The target was IreB, a regulatory phosphoprotein of the Bacillota, although the sequence used may represent only one domain. Its site was a largely helical surface, with adjoining loops, that mixed arginines with nonpolar side chains. The binder was a 119-residue nanobody.

Target sequence: MPSSPNETRRFPLVRDQLRAAAIRRSFQLAYEALREKGYEPIDQLIGYLMSGDPAYVTSHRGARSAMRQFARDELIEELLRYYFEGEA

Starting nanobody: QVQLVESGGGLVQPGGSLRLSCAASGFTLNDFWMYWVRQAPGKGPEWLSHMVPHTNDTKYTDSVKGRFTISRDNAKNTLYLQMNSLKPDDTAVYYCVAMQYGEDLIEYWGQGTQVTVSS

Residues were numbered sequentially along each chain, without an antibody numbering scheme. All structures and effects on binding were computed, and none was tested experimentally. Initially, the nanobody's CDR3 lay against target R15, R19, A22, Q69 and F70, its CDR1 against L18, A22, Q69 and F70, and its CDR2 against A21, R25 and R61. Framework residues covered target F11, V14, L18 and A21.

## Round 1: E107Y

The E107Y variant was predicted to bind much less tightly than the starting design. Binder E107, in CDR3, had formed a salt bridge with target R15, and the variant could not be placed on the target with confidence. Tyrosine lacks the negative charge that complements arginine, which probably explained the loss.

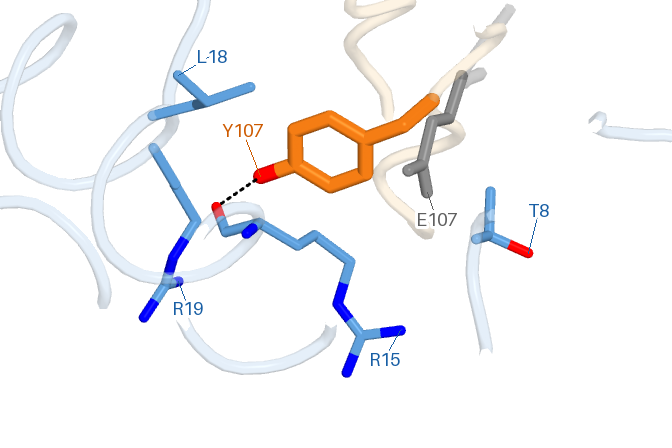
E107Y beside target R15, L18 and R19, with the old side chain gray, the new one orange and target residues blue. Dashes in these pictures mark polar contacts in a single prediction; a bond that most other predictions lack is treated as absent in the text.

## Round 2: V52D/Y101I/G102L

Following V52D/Y101I/G102L, modelled binding was far weaker, with no reliable pose. In CDR3, Y101 had rested against target R19, A22, Q69 and F70, while G102 shared a backbone hydrogen bond with target Q69. V52, in CDR2, had only grazed the target. Isoleucine may have covered too little surface, or leucine may have strained the loop, but the edits could not be separated.

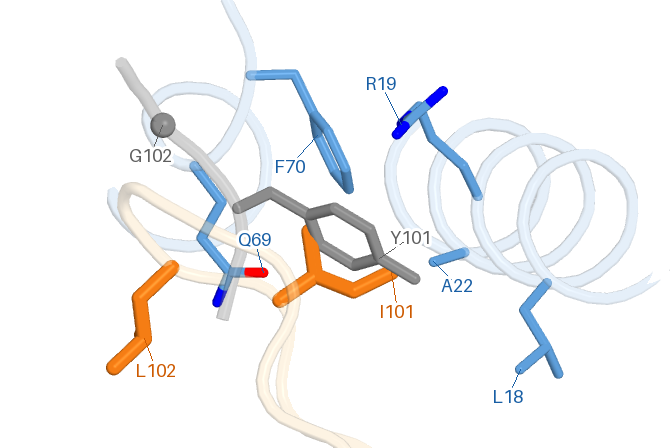
Y101I and G102L near target R19, A22, Q69 and F70.

## Round 3: Y35F/Y101L

Judged against the running best, the Y35F/Y101L variant's predicted hold was much looser. Its placement was uncertain. Phenylalanine removed the hydroxyl of CDR1 residue Y35, which had hydrogen-bonded to the backbone of target L18, and leucine replaced the broad ring of binder Y101. Either loss could have been responsible.

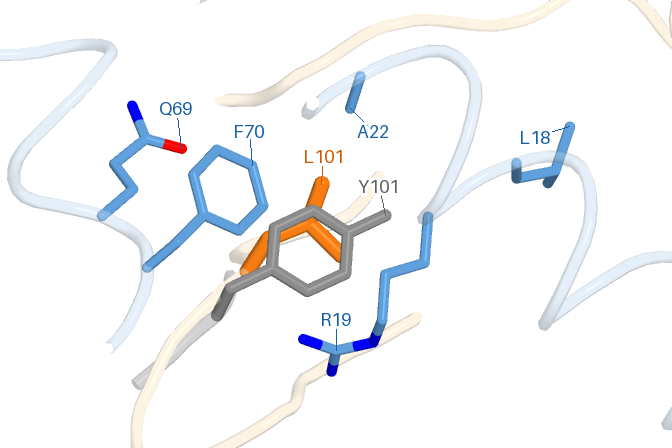
Y101L near target L18, R19, A22, Q69 and F70.

## Round 4: P53L

For predicted binding, P53L was detrimental. The CDR2 proline had lightly brushed target Q69, whereas leucine found no consistent partner. The pose shifted: binder D57 gained packing against target R25, but binder Y35 lost its hydrogen bond to target L18, and framework V37 and W47 lost contact with target L18 and A21, respectively. Proline's rigidity may therefore have mattered more than its direct contact.

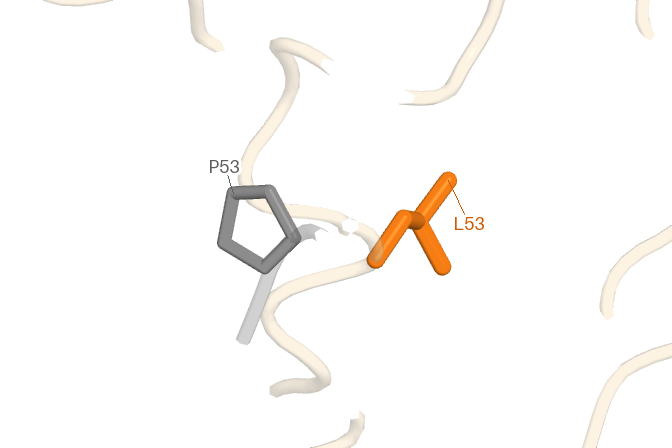
P53L, with the old binder laid onto the new pose and no target residue close enough to draw.

## Round 5: H50R/T55L/K59I

The H50R/T55L/K59I variant was expected to bind far less tightly than the running best, and no dependable complex emerged. Of these CDR2 residues, only H50 had made substantial contact, with target A21 and R25. An arginine there might have been repelled by target R25, although the other edits could also have contributed.

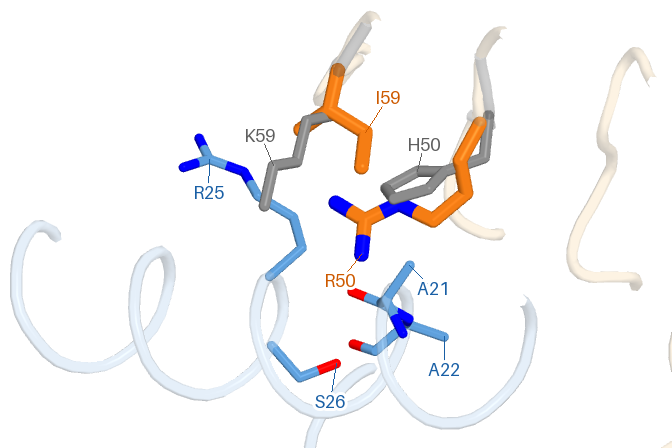
H50R and K59I near target A21, A22, R25 and S26, with the variant laid onto the earlier pose.

## Round 6: W33S/Y35M

After W33S/Y35M, computed binding was much weaker and the pose unresolved. Binder W33 had lain against target A22 and F70 and hydrogen-bonded to Q69, while binder Y35 had engaged target L18. Removing both CDR1 rings probably sacrificed packing and hydrogen bonding together, since serine is short and methionine has no hydroxyl.

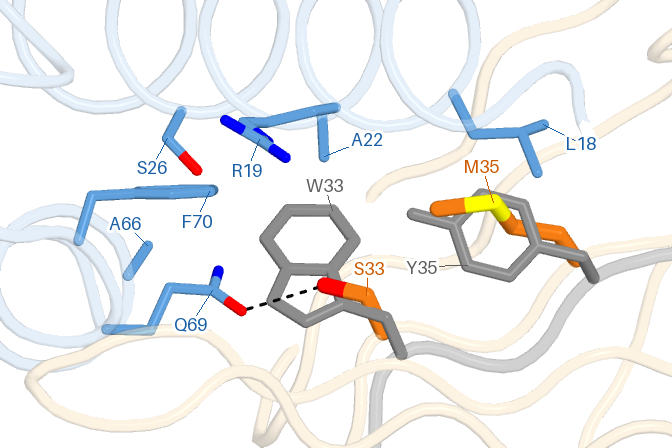
W33S and Y35M near target L18, A22, Q69 and F70.

## Round 7: W33H

Compared with the running best, the W33H variant's modelled hold was firmer. Histidine kept the contact with target A22 and the hydrogen bond to Q69, but gave up F70. Binder H50 moved its packing from target A21 to A22, binder V52 gained target R25, and binder L105 lost target R15. A smaller ring able to hydrogen-bond seemed sufficient, though these exchanges did not clearly explain the gain. W33H was carried forward.

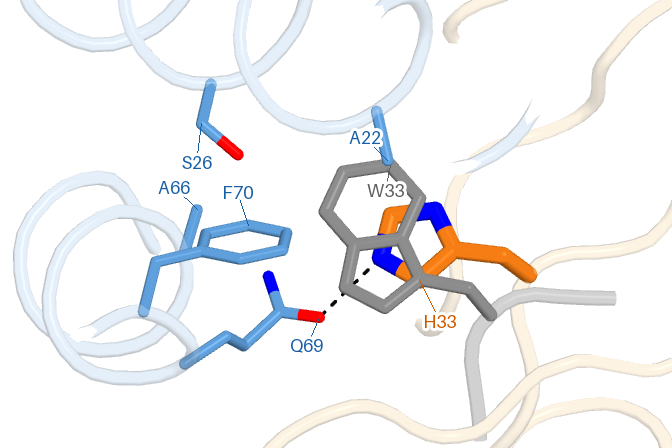
W33H near target A22, A66, Q69 and F70.

## Round 8: H33W/T55G/Q100L

In terms of predicted binding, H33W/T55G/Q100L was beneficial. The restored tryptophan kept its hydrogen bond to target Q69 and spanned A22, R25, A66 and F70. Binder G55 and L100 lightly touched target R61 and Q69, respectively, where their predecessors had no steady contact. Binder D31 gained a backbone hydrogen bond to target Q69, binder V52 exchanged target R25 for L29, and binder P53 reached target A66, while binder H50 lost target A22.

Tryptophan alone had fared worse than histidine, so the gain presumably depended on T55G, Q100L or both. This variant became the running best.

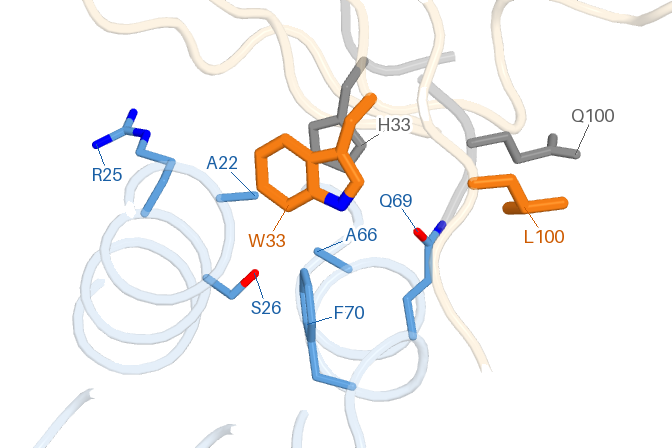
H33W and Q100L near target A22, R25, A66, Q69 and F70.

## Round 9: H54G/D104E

The H54G/D104E variant was predicted to bind more tightly than the running best. In CDR2, H54 had leaned on target S65, whereas glycine formed a backbone-to-backbone hydrogen bond with target G62. Losing the side chain plausibly let the main chains approach. CDR3 position 104 had no steady contact before or after, although an indirect effect remained possible. Both edits were retained.

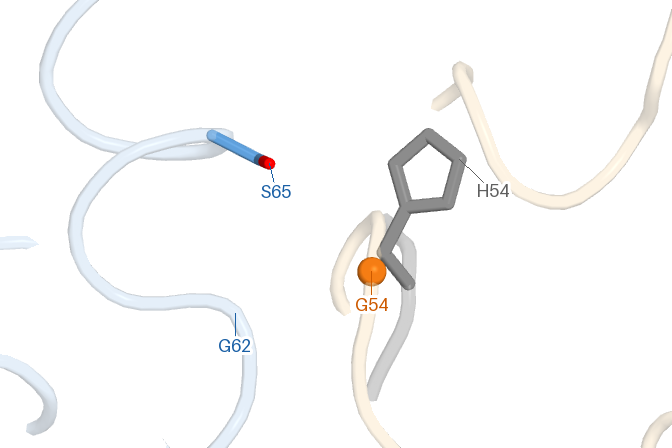
H54G beside target G62 and S65.

## Round 10: D57K/L105F

Following D57K/L105F, expected binding was far weaker, and the model settled on no trustworthy pose. D57, in CDR2, had formed salt bridges with target R25 and R61 and touched L29, while L105, in CDR3, had rested on target R15. A positive charge facing these arginines was the likelier cause, but the bulkier phenylalanine was not tested alone.

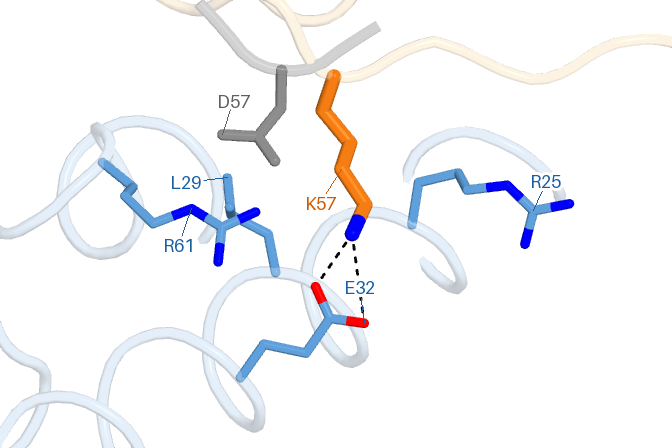
D57K near target R25, L29, E32 and R61.

## Round 11: G55T/T58S

Set against the running best, the G55T/T58S variant's computed hold was much looser. Binder position 55 still grazed target R61 but no longer G62, and position 58 still grazed target R25. Binder D31 lost its hydrogen bond to target Q69, and binder W33 and P53 both lost target A66. Gains by binder Y35 and V37 at target L18, and by binder P45 at target V14, did not compensate. Threonine's branched side chain may have disfavored a CDR2 shape accessible to glycine.

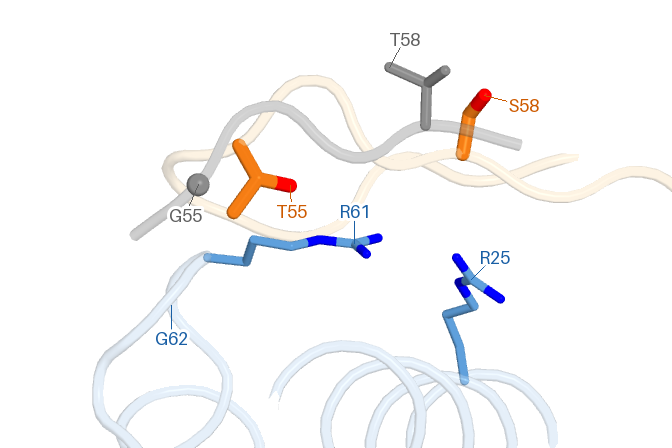
G55T and T58S near target R25, R61 and G62.

## Round 12: G55R/Y101K/L105M

As far as modelled binding went, G55R/Y101K/L105M was strongly detrimental. No credible pose was found. Binder Y101 had contacted target L18, R19, A22 and F70, with backbone hydrogen bonds to R19 and Q69. The edits removed this ring, altered the binder's contact with target R15 at position 105, and added positive charges near target R19 and R61. Any of these could have contributed.

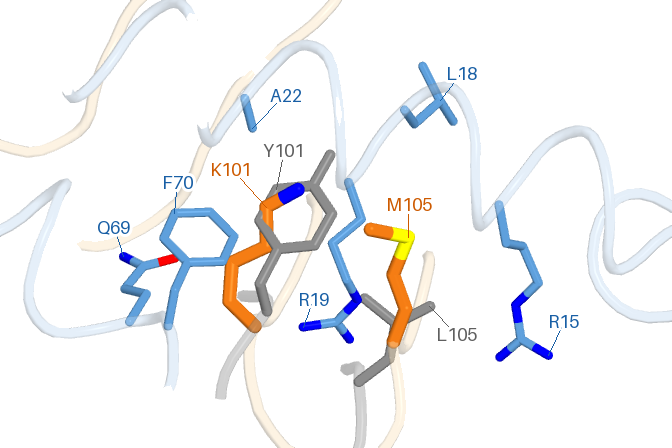
Y101K and L105M near target R15, R19, Q69 and F70, with the variant laid onto the earlier pose.

## Round 13: G54Y

The G54Y variant was expected to bind less tightly than the running best. Tyrosine rested on target S65, as histidine once had, and the backbone hydrogen bond to target G62 disappeared. The pose shifted, bringing binder P45 onto target V14. This single edit suggested that a close backbone approach suited the target loop better than a ring did.

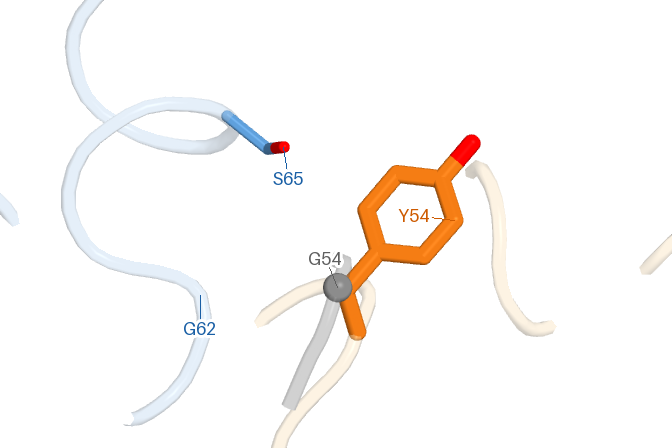
G54Y beside target G62 and S65.

## Round 14: P53Y/Y101K/G102S

After P53Y/Y101K/G102S, predicted binding was much weaker and the binder's position indeterminate. Binder P53 had met target A66, Y101 had covered the patch between target L18 and F70, and G102 had bonded to the backbone of target Q69. Both CDR2 and CDR3 may have been disturbed, so no single cause could be assigned.

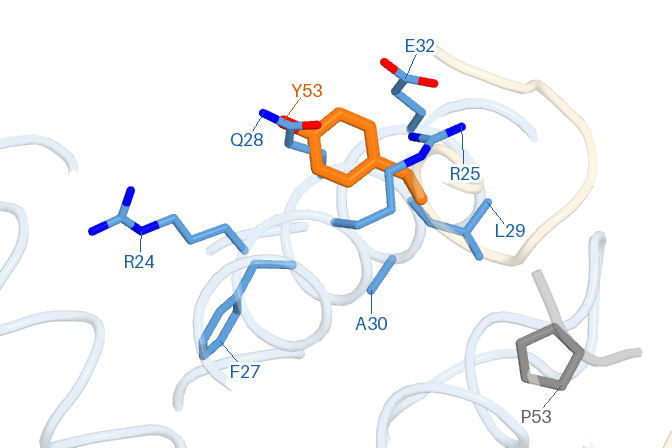
P53Y near target R25, Q28 and L29, with the variant laid onto the earlier pose.

## Round 15: Y35R/D57W/Y101A

Relative to the running best, the Y35R/D57W/Y101A variant's modelled hold was far looser, with no convincing pose. Binder Y35 had by then only skimmed target L18 and A22. The likelier costs were the loss of binder D57's charge beside target R25 and R61, and of binder Y101's ring, whose space alanine could not fill.

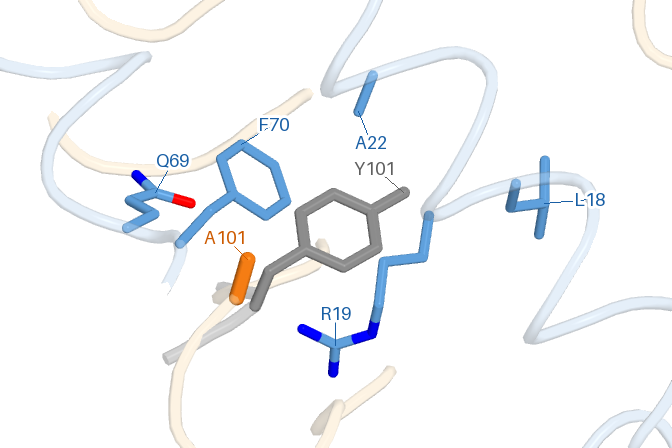
Y101A near target L18, R19, A22, Q69 and F70, with the variant laid onto the earlier pose.

## Round 16: L29I/G55T/E104D

For computed binding, L29I/G55T/E104D was markedly detrimental. Binder positions 29, in CDR1, and 104 had no steady contact either way, while T55 again brushed only target R61. The pose shifted, with the same gains at target L18 and V14 as in round 11. Binder D31 lost its bond to target Q69, and binder W33 lost target R25 and A66. The similar pattern implicated the shared G55T, without isolating it.

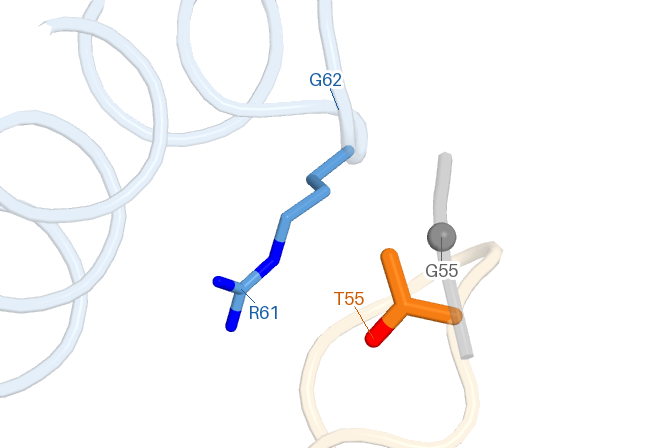
G55T beside target R61 and G62.

## The resulting design

The best design overall came from round 9 and carried H54G/T55G/Q100L/D104E relative to the start. It was predicted to bind far more strongly than the starting nanobody, with a confidently modelled interface.

Final nanobody: QVQLVESGGGLVQPGGSLRLSCAASGFTLNDFWMYWVRQAPGKGPEWLSHMVPGGNDTKYTDSVKGRFTISRDNAKNTLYLQMNSLKPDDTAVYYCVAMLYGEELIEYWGQGTQVTVSS

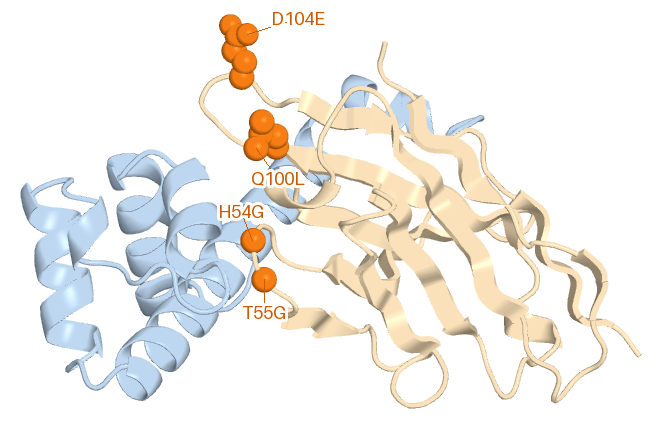
The whole final complex, with the target pale blue, the binder pale orange and side chains that differ from the start as orange spheres.

The predictions favored acidic binder residues facing the target's arginines: E107 against R15, and D57 against R25 and R61. They also favored a hydrogen-bonding ring at binder position 33, directed at target Q69, and tyrosine at 101, spanning target L18, R19, A22 and F70. Every replacement of D57 or Y101 fared poorly, though always alongside other edits. In supporting contacts, binder W47, H50, V52, L100 and L105 met target L18, R25, L29, Q69 and R15, respectively.

Backbone fit appeared important too. The models favored proline at binder position 53 and glycine at 54, which bonded to target G62. More tentatively, they favored glycine at 55, and at 102, which bonded to target Q69. The changes to avoid, on this computed evidence, were removing the acids, adding positive charge near the target's arginines, stripping the rings from binder positions 33 and 101, and putting larger side chains at 53 to 55.